Target, ribosomal protein S18-alanine N-acetyltransferase from a Dehalococcoidia bacterium: MCNEDVSQVTEIDQEVFPTMWPPANYKRELGTRLAHYIVAHEIITATGGTEATVTDEGQYIAGFAGFWMMADEAHITNIAVRQSHHRRGIGELLLISMIDLALELGAHLITLEVRASNTAAQGLYHKYGLNQLHIRPGYYTDNKENALVLATEDITSAAFQQRLKRLKKAHARRWR

Starting design, a 71-residue minibinder: QRFGFDISDFRDLLRRLKRRPSDGDEKNEEFEEIITEFLDENGIDIDDDNLSDDDQFYIWRFYRILERFLD

Predicted starting complex, target first:
Amino acid sequence: MCNEDVSQVTEIDQEVFPTMWPPANYKRELGTRLAHYIVAHEIITATGGTEATVTDEGQYIAGFAGFWMMADEAHITNIAVRQSHHRRGIGELLLISMIDLALELGAHLITLEVRASNTAAQGLYHKYGLNQLHIRPGYYTDNKENALVLATEDITSAAFQQRLKRLKKAHARRWR
Amino acid sequence: QRFGFDISDFRDLLRRLKRRPSDGDEKNEEFEEIITEFLDENGIDIDDDNLSDDDQFYIWRFYRILERFLD
């Protein structure tokens, strides 16, 4: 993610999280070495299909994700996809990319918060080995909904890596 | 007390981390360094009575993330 992406990333954040407070400041987060963000760009093919890829060129952004890295832990802050681009495997692609980036940066643990009501996101996270660690009561400021705090096992372990490899293959076959 | 976050909570956390080095808790020393670097990178003087709203919002975001690492 670069400065040119901030406008569209902010747009997506407001679309996906319209009631979240305080609002994220992505321009400021680019200045913080603890924060790491990626974007998924749309590619329009001559056959009328669209495909999301991760690039650093200023193009139409279908979604974004990021985490804060402290010690050996990557805490995912956002995975967000434009409503118009749902059901194309972009959210799963962003999660895979976050895991790969966290591994590259030396993380052993990935964590996040998710709304107790967001069972679709929970299902995706459990598929990738994120399991409930505890609950933060009233965490979300808009409706005082509880957050489930999810965490992986050690992501460098052979067991985690074997699962990740299988899931990446299945994702690639499904979303050719 | 804005937004259910009081900057004094963050200041109290910093004081607790600084007082605990004698307990041999190396994790607290690491978090103190991370917090110090965060404030320096953002040009934030945590003891300033006139912190901007933007600085306070960003401290709150950082504090909520930091709480995750301290649990």

The site on the target combined a strand surface bearing Trp68, Met70, Glu73 and His75, a helix carrying Arg28 and Glu29, and loops that included Trp21, Thr32, Arg33 and Leu34. The binder met it mainly with its second and third helices. All structures and effects on binding described here were computed, and none was measured.

With E37F/R68L, the complex was predicted to be about as tightly bound as the starting design, which remained the incumbent. On helix 2, Phe37 traded a salt bridge to the target's Arg33 for packing against Arg33 and Leu34. On helix 3, Leu68 lost a salt bridge to the target's Glu73 but still touched Arg136, now without a like charge beside it. Gains and losses may have cancelled.

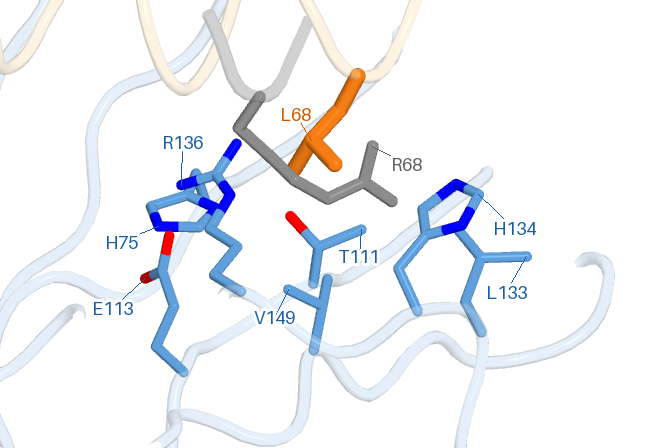
R68L near the target's His75, Arg136 and Val149, with the old side chain gray, the new one orange and target residues blue. The close-ups each come from a single predicted structure, whose polar contacts are dashed; the description keeps to bonds found in a majority of the models.

F3E/N42F was predicted to outperform the incumbent and replaced it. In the binder's N-terminal loop, position 3 exchanged packing on the target's Trp21 for a salt bridge to Lys144. On helix 2, Asn42 had hydrogen-bonded to the target's Arg28; Phe42 made a backbone hydrogen bond there and spread its ring across Arg28, Glu29, Thr32 and Trp68. Both the charge pair and the broader packing were plausible gains, but neither was tested alone.

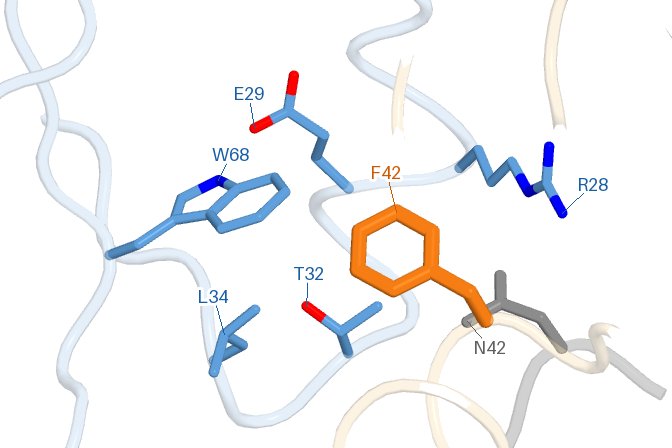
N42F beside the target's Arg28, Glu29, Thr32 and Trp68.

The mutant F42Y/F62V left predicted affinity essentially as it was and was set aside. Tyr42 kept most of the phenylalanine's contacts, and on helix 3 the smaller Val62 still reached the target's Trp68 and Met70. Apparently there was room for a hydroxyl at 42, and position 62 could manage without a ring.

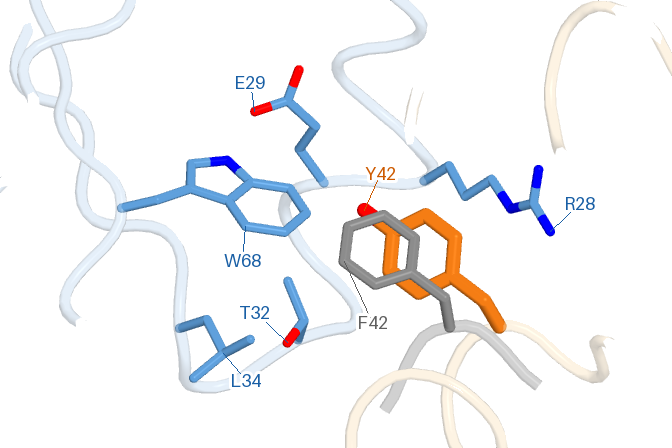
F42Y beside the target's Arg28, Thr32 and Trp68.

With D54S/F57M, both on helix 3, the modelled complex seemed just as tightly bound, so the incumbent stayed. Asp54 had formed a salt bridge with the target's Arg28 and a hydrogen bond with Asn25, whereas Ser54 only hydrogen-bonded to Arg28. Met57 kept the contact with the target's Pro22 but lost Ala24. These positions appeared forgiving.

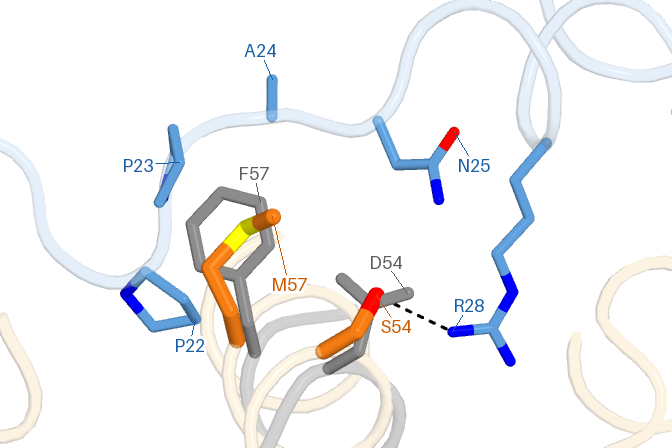
D54S/F57M near the target's Pro22, Ala24, Asn25 and Arg28.

F69M came out ahead in the prediction and became the incumbent. Both side chains, at the end of helix 3, packed against the target's Met70 and Glu73, so the contacts did not explain the gain. Flexible methionine may simply have fitted that surface better than a rigid ring.

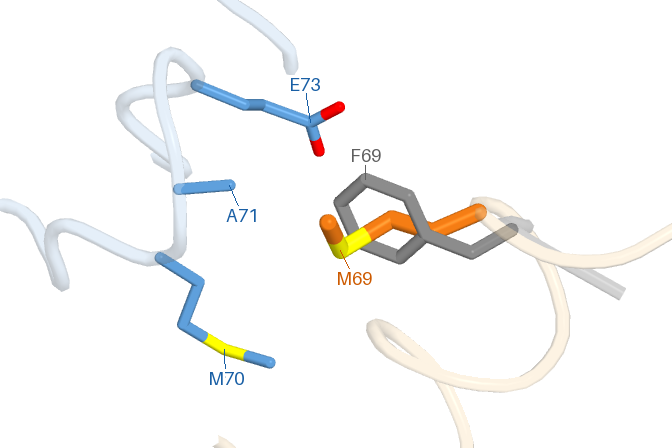
F69M beside the target's Met70 and Glu73.

F38L/E41D weakened predicted affinity and was dropped. On helix 2, Phe38 had rested on the target's Trp68, while Leu38 touched Leu34 instead, and the binder's Phe42 also lost Trp68. Asp41 kept the hydrogen bond to the backbone of the target's Arg33 and swapped packing on that residue for a salt bridge. Poorer coverage of the tryptophan was the likelier cost, though this mutant could not separate the two mutations.

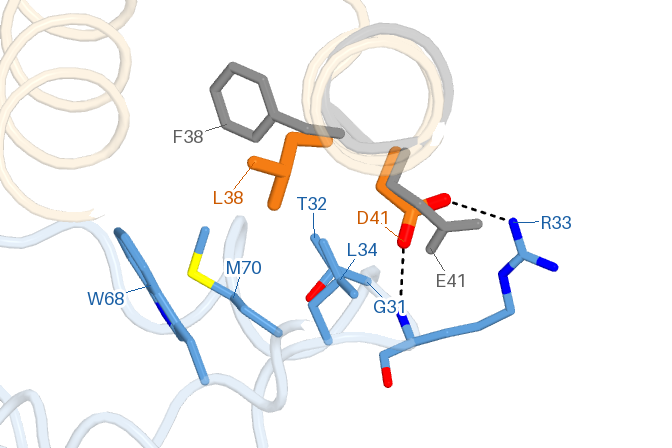
F38L/E41D near the target's Thr32, Arg33, Leu34 and Trp68.

With I44L, the complex was computed to hold together about as well as before, and the mutation was not kept. In the loop after helix 2, either side chain only grazed the target's Arg28, so exchanging one isomer for the other had little to alter.

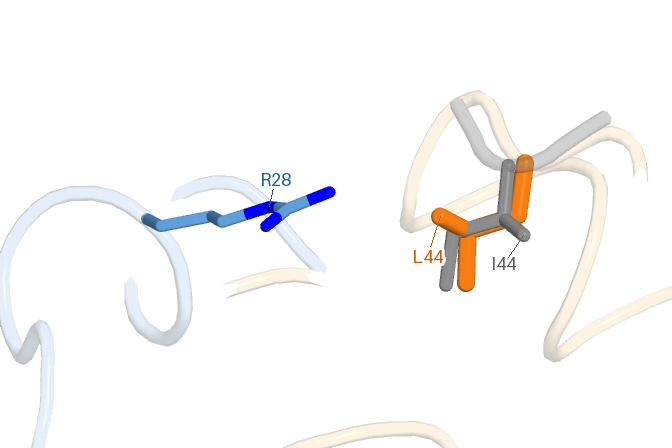
I44L near the target's Arg28.

E30I/E37D matched the incumbent in the prediction and was passed over. On helix 2, Glu30 had just brushed the target's Ala71, and Ile30 made no lasting contact. Glu37 was no longer steadily engaging the target in this background, and the shorter aspartate did not engage it either.

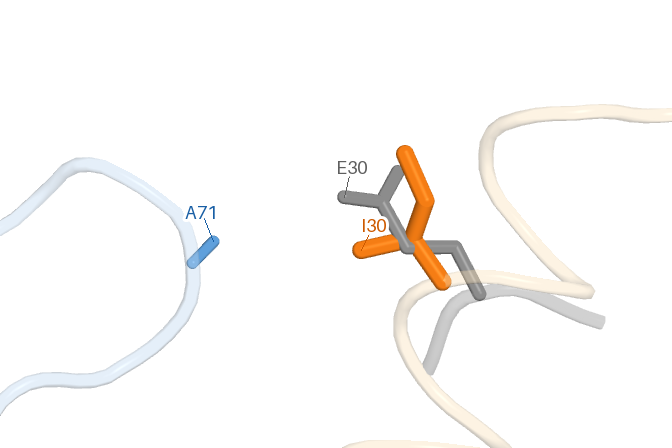
E30I near the target's Ala71.

E37I/E41D improved predicted affinity and was carried forward. Ile37 gave a previously idle position some packing against the target's Arg33, whose long aliphatic stem can suit a hydrophobic neighbor. Asp41 retained the glutamate's contacts with the target's Thr32 and Arg33 and added a salt bridge to the arginine. The binder's Ile34 also settled against the target's Met70 and Ala71. Credit belonged to the pair, but finding E41D in an improved mutant made F38L the stronger suspect for the earlier loss.

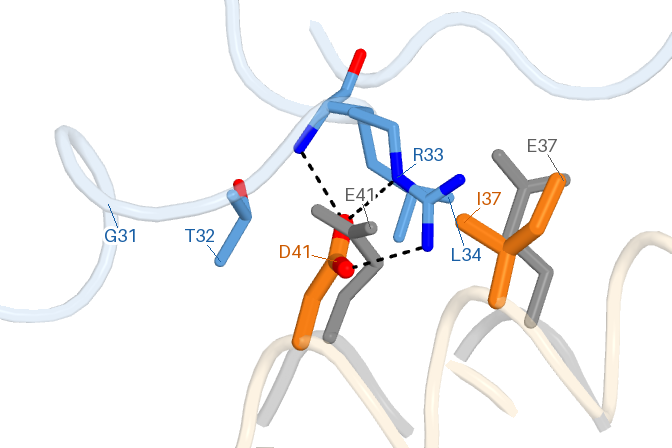
E37I/E41D beside the target's Thr32, Arg33 and Leu34.

With F42V/I44A/F62K, the complex was predicted to be far more loosely bound, and the mutant was discarded. It could not be placed reliably on the target, so no new contacts could be read. In the incumbent, Phe42 had covered the target's Arg28, Thr32 and Trp68, Phe62 had lain on Leu34, Trp68 and Met70, and Ile44 had contributed little. Shrinking one ring while putting a charge into a hydrophobic patch could have undone the central packing, although no mutation could be singled out.

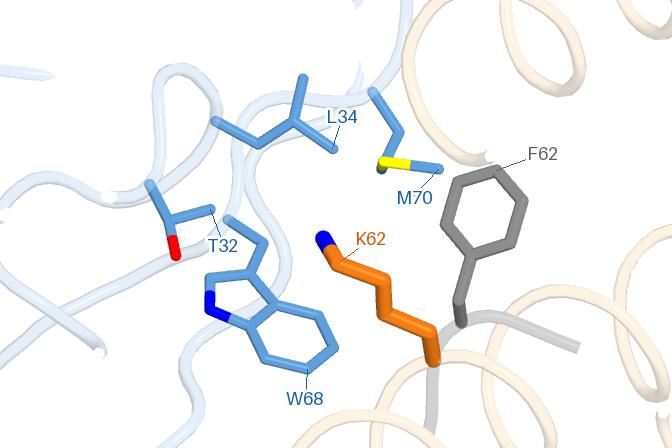
F62K with the target's Leu34, Trp68 and Met70.

I34D stood level with the incumbent in the prediction and was not adopted. The binder's Ile34, on helix 2, had packed on the target's Met70 and Ala71. Aspartate still touched Met70 and hydrogen-bonded to the backbone of Ala71, which perhaps compensated for the smaller nonpolar surface.

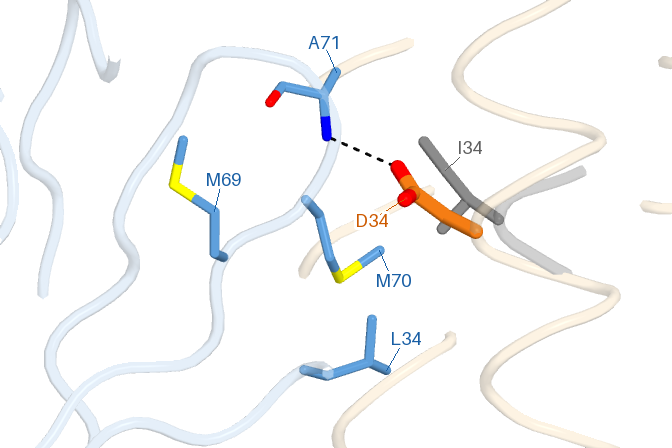
I34D beside the target's Met70 and Ala71.

E30K/D40E/R64N raised predicted affinity and gave a new incumbent. Lys30 packed on the target's Ala71 as the glutamate had done. On helix 2, Asp40 had scarcely reached the target's Arg33, but the longer Glu40 formed a salt bridge with it. On helix 3, Asn64 kept the packing and backbone hydrogen bond with the target's Arg136 while removing a positive charge from beside it. Better charge matching was a reasonable explanation for the set as a whole.

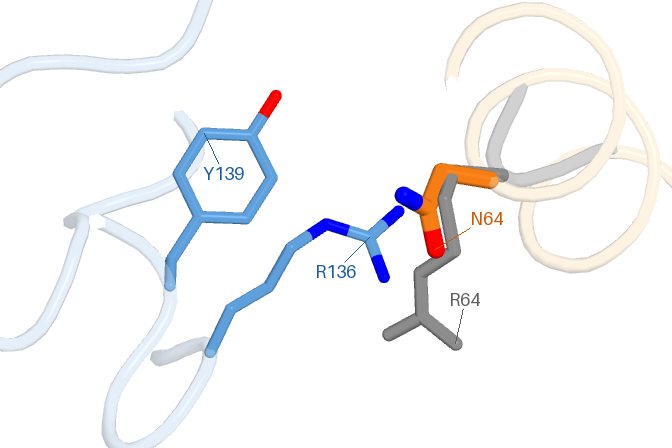
R64N near the target's Arg136 and Tyr139.

With E3F/F62H, the modelled complex seemed much more loosely bound, and the incumbent stayed. Phe3 gave up the salt bridge to the target's Lys144 and packed on Trp21, Pro22 and Thr141, while the binder's Arg2 lost its hold on Trp21 and Thr141. His62 still touched the target's Trp68 and Met70, but brought polar nitrogens into that patch. Since valine had been tolerated at 62, and both lysine and histidine appeared in large losses, polarity there looked unfavorable. The change at position 3 could also have contributed.

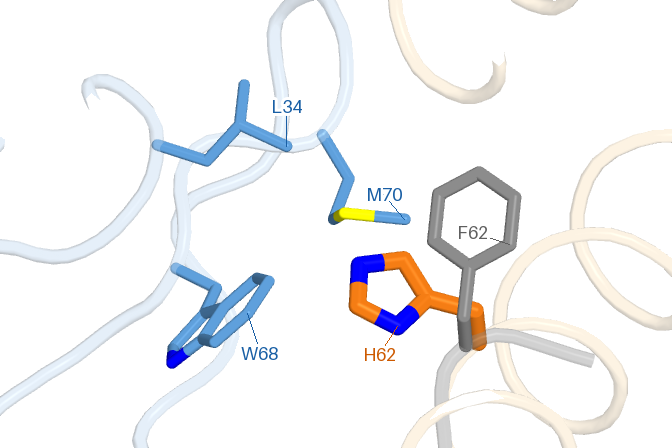
F62H beside the target's Leu34, Trp68 and Met70.

G4D/Q56R was predicted to do about as well as the incumbent and was left behind. In the N-terminal loop, Gly4 had made no persistent contact, and Asp4 only skimmed the target's Lys144. Position 56 on helix 3 had no stable partner on the target with either side chain, so the added charges apparently had little to act on.

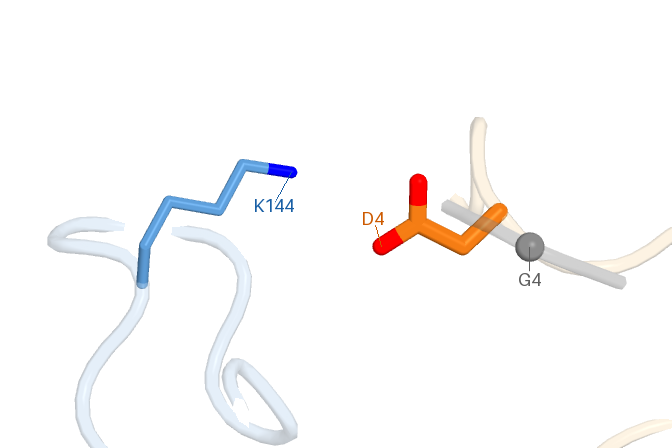
G4D near the target's Lys144.

R61I/R68A lowered predicted affinity and was rejected. On helix 3, Arg61 had formed a salt bridge with the target's Glu29 and packed on Trp68 and Thr77; isoleucine kept only Trp68. Arg68 had paired with the target's Glu73, hydrogen-bonded to Thr111 and packed on His134, all beyond alanine's reach. Leucine at 68 had been tolerated in an earlier background, so the cost may have come from losing Arg61, from losing bulk at 68, or from both.

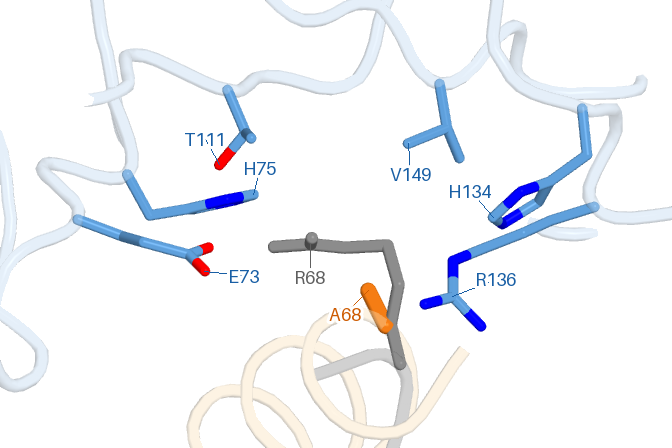
R68A near the target's Glu73, Thr111, His134 and Arg136.

With Q1S/F31L/F38L, the complex was predicted to be far less tightly bound, and the mutant was not retained. Binder positions 1 and 31 made no sustained contact with the target before or after. Phe38 had packed on the target's Leu34 and Trp68, whereas Leu38 lost the tryptophan and hardly met Leu34. This echoed the earlier F38L mutant and suggested that the ring mattered, though F31L might also have disturbed the binder's own fold.

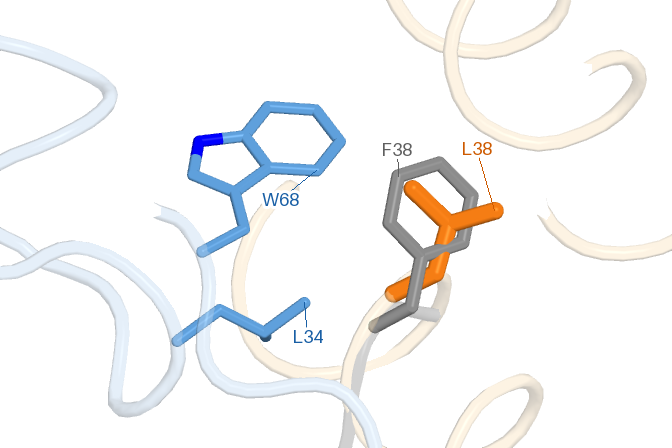
F38L near the target's Leu34 and Trp68.

The best design carried F3E/E30K/E37I/D40E/E41D/N42F/R64N/F69M. It was predicted to bind far better than the starting design, with a confidently modelled interface.

Its sequence: QREGFDISDFRDLLRRLKRRPSDGDEKNEKFEEIITIFLEDFGIDIDDDNLSDDDQFYIWRFYNILERMLD

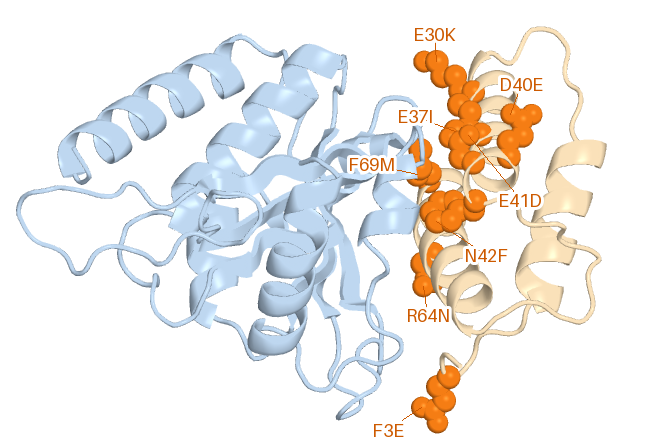
The whole final complex, with the target pale blue, the binder pale orange and side chains that differ from the start as orange spheres.

Taken together, the predictions favored hydrophobic cover for the target's Trp68, Leu34 and Met70. On the binder, that meant phenylalanine at 38, an aromatic ring at 42 and a nonpolar residue at 62, with methionine preferred to phenylalanine at 69. Around this center, they favored Ile37, Glu40 and Asp41 against the target's Arg33, Glu3 opposite its Lys144, and neutral Asn64 beside its Arg136. They also supported keeping the binder's Arg61 for the target's Glu29, and a long side chain at 68 near Glu73. Binder positions 4, 34, 44, 54, 56 and 57 tolerated the changes tried. The changes to avoid, each inferred from mutants with several mutations, were shrinking the rings at 38 or 42, placing a polar or charged residue at 62, and removing the arginines at 61 and 68 together.